Nanobody substitutions against 3'-5' exonuclease domain-containing protein 2

The target is 3'-5' exonuclease domain-containing protein 2 from Cytophagales, possibly a single domain of it.

Target sequence: MQPEQQPLFPEYISPEEVNALPLAHFEGKIVVITQPQHVAAAVAEIASQPVSGFDTETRPAFTRGESYNVSLVQLAIPDKVFLFRVNLCGLTPELTALFSSADTLKVGVALRDDIIGLQKLRPFEPAGFREIHDYVKDYGVRNTGLRKLAAILLGVRISKSQQTSNWENPVLTPNQLRYAATDAWVCLEMYRVLKEKGLVDDSD

Starting nanobody, numbered sequentially rather than by an antibody scheme: QVQLQESGGGLVQPGGSLRLSCAASGDISSVNYLGWYRQSPGKQRELVATININGYPSHVYSVKGRFTISRENAKNAWYLQMNSLKPEDTGVYYCHAFQLNSPGSWGQGTQVTVSS

The two are predicted to dock like this:
Amino acid sequence: MQPEQQPLFPEYISPEEVNALPLAHFEGKIVVITQPQHVAAAVAEIASQPVSGFDTETRPAFTRGESYNVSLVQLAIPDKVFLFRVNLCGLTPELTALFSSADTLKVGVALRDDIIGLQKLRPFEPAGFREIHDYVKDYGVRNTGLRKLAAILLGVRISKSQQTSNWENPVLTPNQLRYAATDAWVCLEMYRVLKEKGLVDDSD
Amino acid sequence: QVQLQESGGGLVQPGGSLRLSCAASGDISSVNYLGWYRQSPGKQRELVATININGYPSHVYSVKGRFTISRENAKNAWYLQMNSLKPEDTGVYYCHAFQLNSPGSWGQGTQVTVSS
């Protein structure tokens, strides 16, 4: 048996270990986009960055037969997170062009489900998406969930308190905004620490 | 803006030991990851070891069992104990601090030379 080389991280982290870590949340500027005419300028600002952190939120279905479309798209850049309420502003052509661009990276966790959810709103060919776990799976990390990856890679705990909240509320609460912004922001921070550790392929 | 200063490098024979120290200009108790990297001439800087905010260490395979990272938050310092040194451990060693929302902080480097 030839063991894998260079395990830089634990394979797993227990709930007790996670709970001992310091709580972190995004503290920068949150920009909420609810109107279609504001999407193009926001997308232009995001596209000016080489990489953005990505996540989505969907209203949870608690009753048999219910399903809901993605209602929120989060894109994090340095010091700012854009929250696109796509149930209000729509998944516009500017957004799908961003998601089809290989020129800017969108990094996230469990991206396949997010991409499928967005494709139900408007077809596009995805490009430039990067799954955070893919950078670390060969270094012994077996956890794939956002909270456990943030604990392993960043040494922080992030809240899940708004995970099952109603993402279709007419006005999102401050706690919902912070939660959604934090999820995208930690994806960007995980990418940054991996790049600093030399675990990101620069050949793209 | 945390400033980092390495010390403890030098010339040592194969099989010998060195202890590197990194002194930070500010509080490190909330710093998410502290680390040591090394660079041989003509090569990219590579990771050697990290230690997270809770003191959980990780070492690359080539140094596991020989090197030990530790942190001493009260002194704003962390260390790399290097035992059983080999010629291939020769290089410039850099300390590194990662904190959320900040560019990584790097020291200036200290030379380690393992030679008879």

All structures and effects on binding described here are computed, not measured in a laboratory.

Trial 1. Gly104Gln adds a side chain in the nanobody's CDR3. The starting design has no reliable pose, so the glycine has no assignable contacts. The substitution is predicted to diminish binding. The variant's placement is also uncertain, leaving the loss unexplained. The starting design remains the parent sequence, against which the next trial is compared.

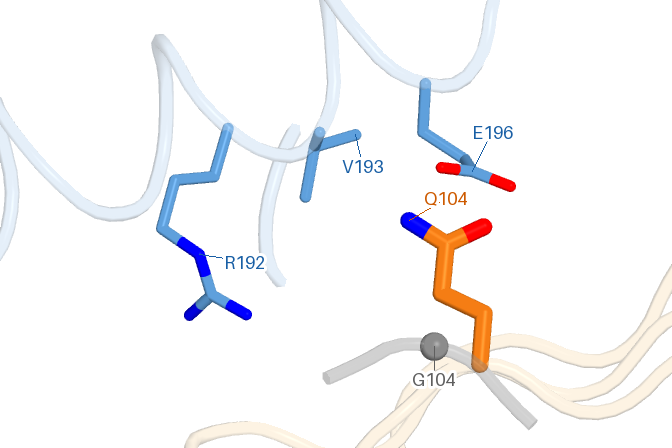
Gly104Gln with target Arg192, Val193 and Glu196, showing the old side chain in gray, the new in orange and target residues in blue. The close-ups each come from a single predicted structure, whose polar contacts are dashed; a bond that most other predictions lack is treated as absent in the text.

Trial 2. Asn52Met + Asn101Gly replaces asparagines in CDR2 and CDR3, neither with known contacts. This variant is predicted to bind more tightly and becomes the parent sequence. It adopts a defined pose, with Met52 against target Leu154 and the Gly101 backbone hydrogen-bonded to target Glu189. Methionine plausibly suits the nonpolar leucine, while glycine may let the loop approach closely, but their contributions cannot be separated.

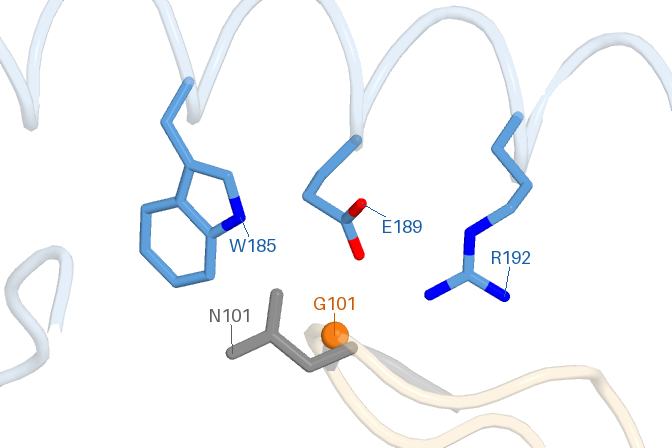
Asn101Gly with target Trp185, Glu189 and Arg192.

Trial 3. Tyr33Asn removes a CDR1 ring that lies against target Val193 and Lys197. Predicted binding is essentially unchanged, and the parent sequence stays. Asn33 only grazes target Leu153 and Lys197, while binder Met52 and Ile53 gain packing with target Ile152 and Gly155, respectively. Either the ring contributes little or these contacts compensate.

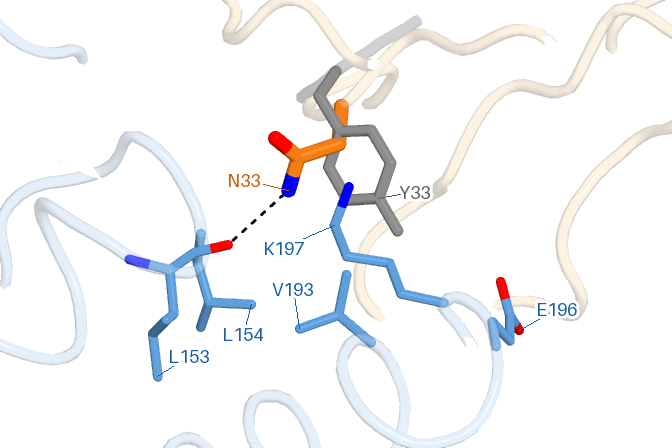
Tyr33Asn with target Leu153, Val193 and Lys197.

Trial 4. Leu100Asp + Gly104Tyr alters CDR3, where the leucine nestles among target Leu154, Val156, Trp185 and Glu189, and the glycine skims target Arg192 and Glu196. The pair is predicted to diminish binding sharply and is dropped. No reliable pose remains. Placing a carboxylate in a largely nonpolar pocket beside a glutamate is probably costly, although the tyrosine may also interfere.

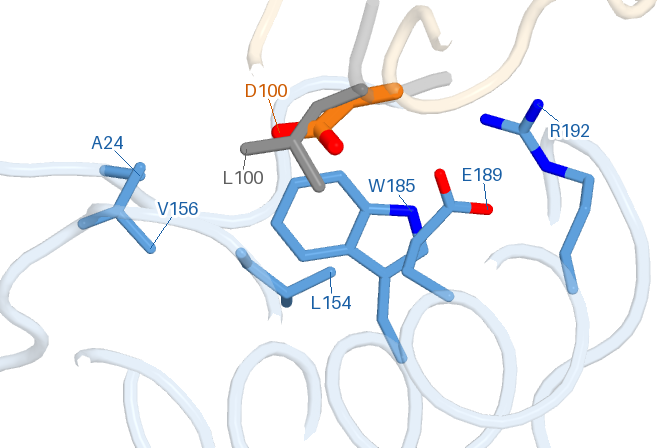
Leu100Asp, overlaid on the earlier pose, with target Leu154, Val156, Trp185 and Glu189.

Trial 5. Tyr56Leu + Gly101Tyr changes a CDR2 tyrosine resting on target Pro10 and the CDR3 glycine whose backbone bonds to target Glu189. The variant is inferior by the score and is set aside. Its pose is uncertain. Leucine may fit the proline less well than a flat ring does, or tyrosine may crowd the close approach at position 101.

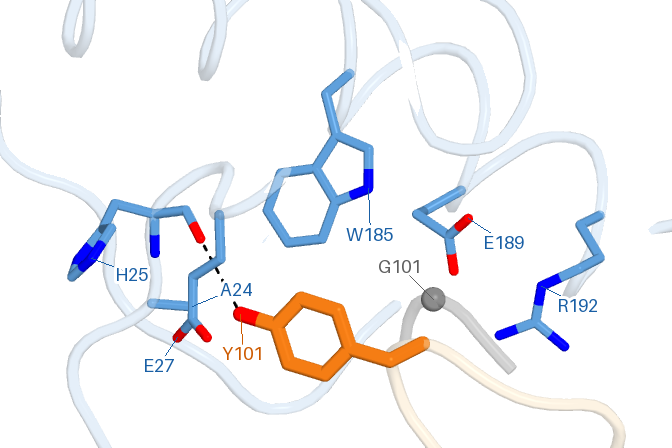
Gly101Tyr with target Trp185, Glu189 and Arg192.

Trial 6. Leu100Gln changes only the leucine lodged among target Leu154, Val156, Trp185 and Glu189. The nanobody is predicted to bind far more weakly, so leucine stays. The defined pose is lost again. Since even an uncharged polar residue of similar size has this effect, the pocket appears to need a hydrophobic occupant.

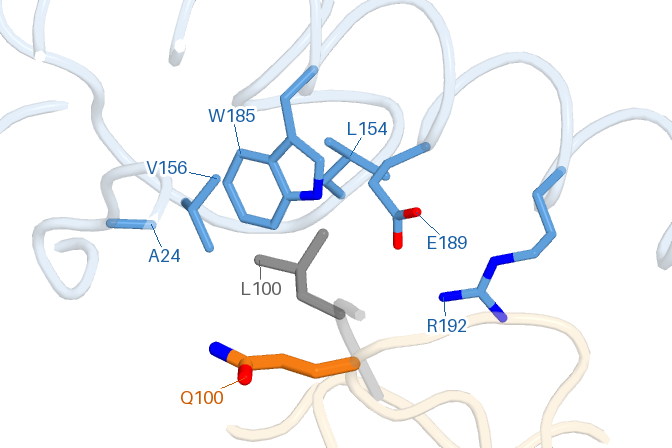
Leu100Gln, overlaid on the earlier pose, with target Leu154, Val156 and Trp185.

Trial 7. Gln99Asp + Ser102Tyr replaces two CDR3 residues whose backbones hydrogen-bond to target Arg192. The result is far inferior by the score, and neither substitution is kept. The model cannot place the variant reliably. Both side chains could in principle change without breaking backbone bonds, so the contacts alone do not explain this; added charge or bulk may distort the loop.

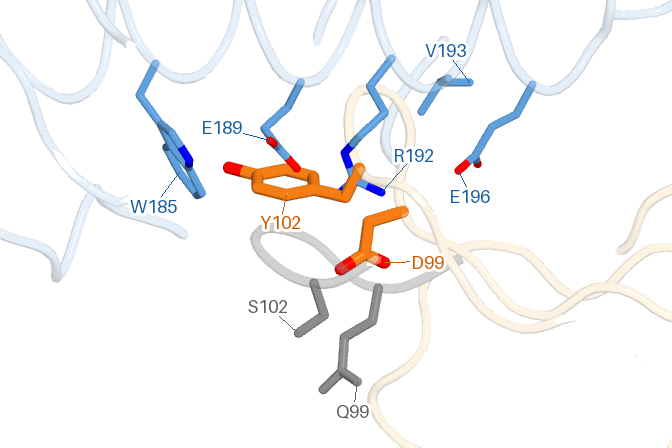
Gln99Asp + Ser102Tyr, overlaid on the earlier pose, with target Glu189, Arg192 and Glu196.

Trial 8. Asn32Val + Tyr33Asn alters CDR1, where the asparagine hydrogen-bonds to the backbone of target Leu154 and the tyrosine meets target Val193 and Lys197. The variant is about level by the score and is not adopted. Val32 now packs against Leu154, and Asn33 only brushes Lys197. Binder Phe98 gains contact with target Glu196, while binder Leu100 loses target Val156. Because Tyr33Asn alone is neutral, packing seems a fair exchange for the hydrogen bond at position 32.

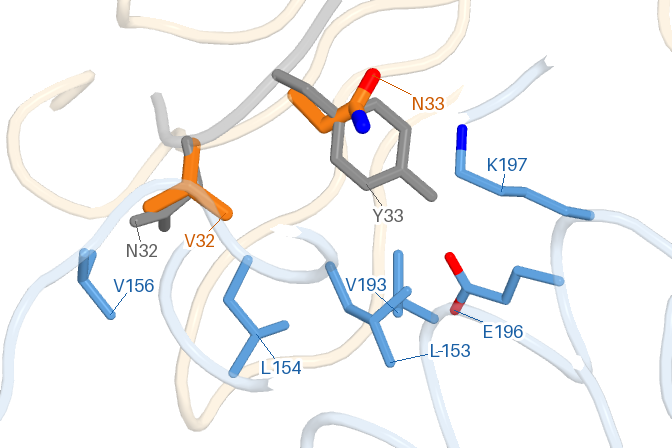
Asn32Val + Tyr33Asn with target Leu154, Val193 and Lys197.

Trial 9. Met52Asn + Tyr56Phe restores the original asparagine in place of the methionine touching target Leu154, and removes the hydroxyl from the ring on target Pro10. Together these CDR2 substitutions are predicted to diminish binding greatly, and both are discarded. No dependable pose survives. The loss could reflect missing nonpolar contact at position 52, a role for the hydroxyl, or both.

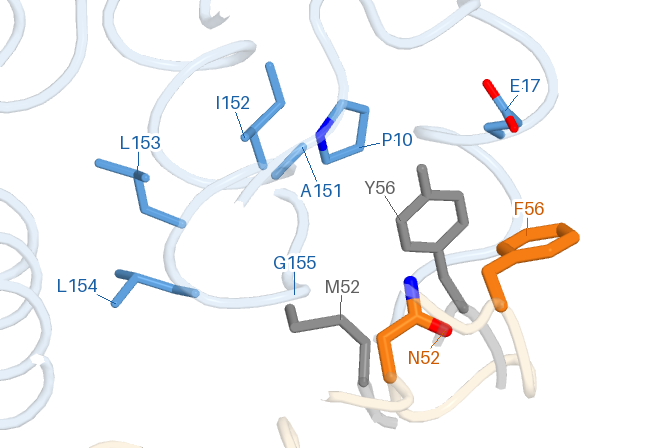
Met52Asn + Tyr56Phe with target Pro10 and Leu154.

Trial 10. Tyr33Glu puts an acid in place of the ring lying against target Val193 and Lys197. This substitution is predicted to boost binding greatly and enters the parent sequence. Glu33 forms a salt bridge with Lys197. Packing also appears between binder Tyr37 and target Glu196, binder Ile53 and target Gly155, and binder Tyr61 and target Gln2. Asparagine brings no gain here, so the likely advantage is a negative charge that reaches the lysine, rather than removal of the ring.

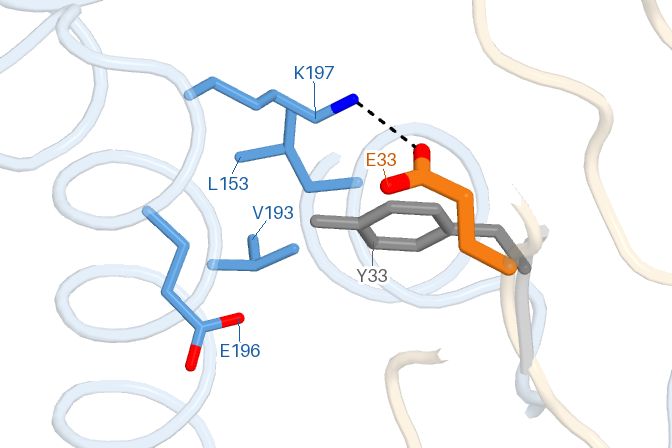
Tyr33Glu with target Val193, Glu196 and Lys197.

Trial 11. Asn32Leu + His59Leu replaces the CDR1 asparagine bonded to the backbone of target Leu154 and a CDR2 histidine in slight contact with target Leu8. The variant is predicted to bind more weakly and is not retained. Leu32 packs against target Val156, while Leu59 hardly reaches target Gln6. Binder Tyr37, Ile53 and Tyr61 lose packing with target Lys197, Gly155 and Gln2, respectively. Valine is tolerated at position 32 in trial 8, so leucine's greater bulk or the change at 59 is a likelier cause than the missing hydrogen bond.

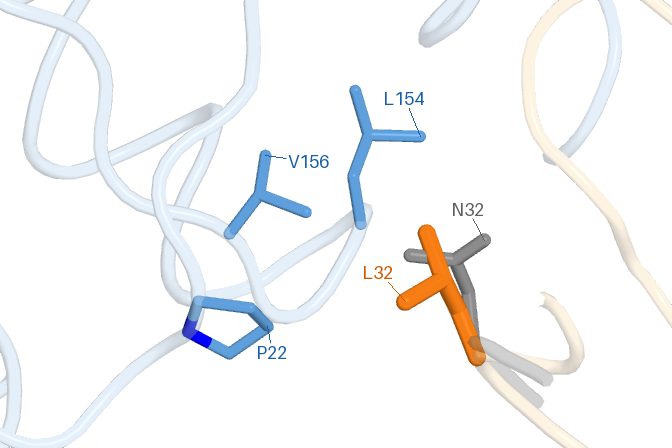
Asn32Leu with target Pro22, Leu154 and Val156.

Trial 12. Ser58Gly + Leu100Val shrinks two side chains. The CDR2 serine touches target Leu8 and hydrogen-bonds to its backbone, while the CDR3 leucine contacts target Leu154, Val156, Trp185 and Glu189. The pair is superior by the score and is carried into the parent sequence. Val100 keeps the three hydrophobic partners but no longer packs against Glu189, and Gly58 lightly touches target Gln6, Pro7 and Leu8. Binder Tyr56 gains packing with Gln6 and a hydrogen bond to the Pro7 backbone, and binder Ile53 reaches target Pro22. Binder Tyr37 loses its bond to the target Glu196 backbone, and binder Tyr61 leaves target Gln2. Glycine may help CDR2 settle along the target's N-terminal loop, though neither substitution can be credited alone.

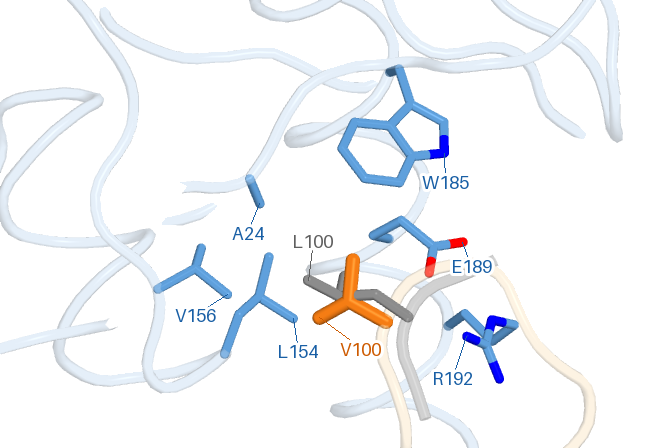
Leu100Val with target Leu154, Val156, Trp185 and Glu189.

Trial 13. Ile53Asn makes a CDR2 residue polar where it rests against target Pro22 and Gly155. Predicted binding hardly moves, and isoleucine is retained. Asn53 still touches Gly155 and hydrogen-bonds to its backbone, but the Pro22 contact goes, as does that between binder Asn54 and target Leu21. The new bond may offset the lost packing.

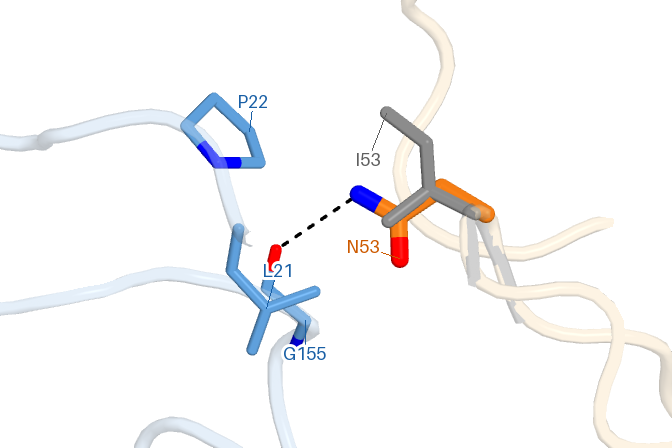
Ile53Asn with target Leu21, Pro22 and Gly155.

Trial 14. Phe98His swaps a CDR3 ring packed against target Leu154, Arg192 and Val193 for a smaller, more polar one. The two designs are comparable by the score, so the parent sequence stands. His98 only skims target Glu189 and Val193, and binder Gln99 and Ser102 lose their backbone bonds to Arg192. Possibly in compensation, binder Asn32 bonds to the target Gly155 backbone and binder Trp106 meets target Glu196.

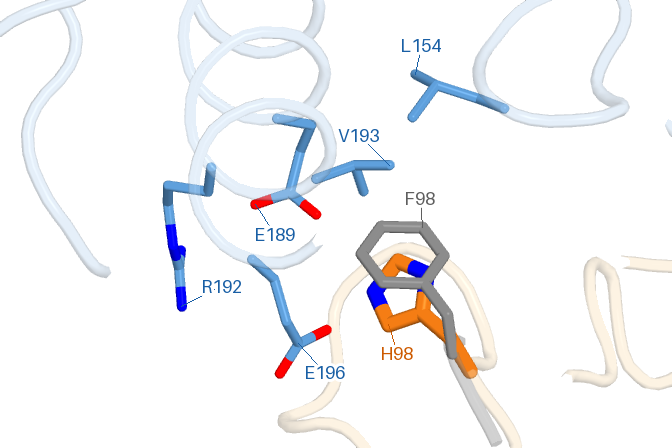
Phe98His with target Leu154, Arg192 and Val193.

Trial 15. Ser30Arg + Pro57Ala changes a CDR1 serine with no consistent target contact and a CDR2 proline lying against target Gln6. The variant is predicted to bind about as tightly and is not adopted. Arg30 finds no stable partner either, and Ala57 grazes target Gln6 and Pro7. Both positions appear tolerant.

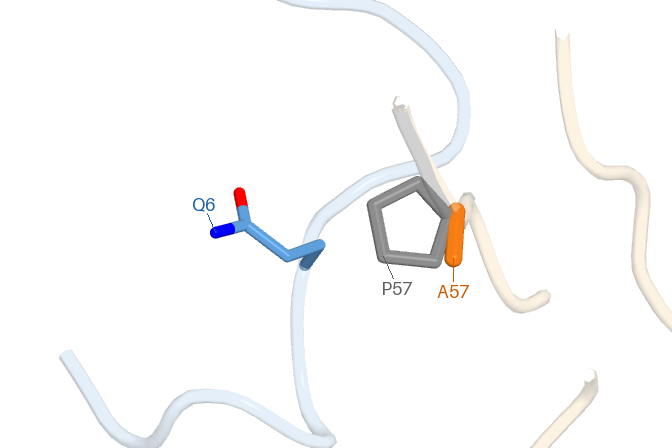
Pro57Ala with target Gln6.

The best design comes from trial 12 and carries Tyr33Glu + Asn52Met + Ser58Gly + Leu100Val + Asn101Gly. It is predicted to bind far more tightly than the starting nanobody, with a confidently modelled interface.

Final sequence: QVQLQESGGGLVQPGGSLRLSCAASGDISSVNELGWYRQSPGKQRELVATIMINGYPGHVYSVKGRFTISRENAKNAWYLQMNSLKPEDTGVYYCHAFQVGSPGSWGQGTQVTVSS

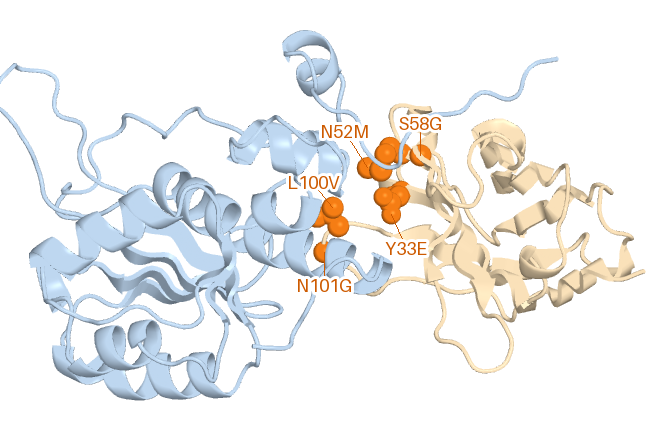
The whole final complex, with the target in pale blue, the nanobody in pale orange and side chains that differ from the start as orange spheres.

Against this target, the predictions most clearly favor two features: an acidic residue at binder position 33 to pair with target Lys197, and an aliphatic one, valine or leucine, at position 100 to fill the pocket of target Leu154, Val156 and Trp185. With evidence only from paired substitutions, they also favor binder Met52 against target Leu154, Gly101 beside target Glu189, and Tyr56 and Gly58 along the target loop from Gln6 to Pro10. Binder Tyr37, Leu47 and His96 add contacts around target Glu196 and Lys197 but remain untested. Positions 30, 53, 57 and 98 accept the alternatives tried.

Above all, the predictions argue against a polar or charged residue at binder position 100. They also suggest caution with bulky side chains at 101, 102 and 104, aspartate at 99, leucine at 32 and 59, and replacement of Met52 or Tyr56, although most of these are tested only in combination.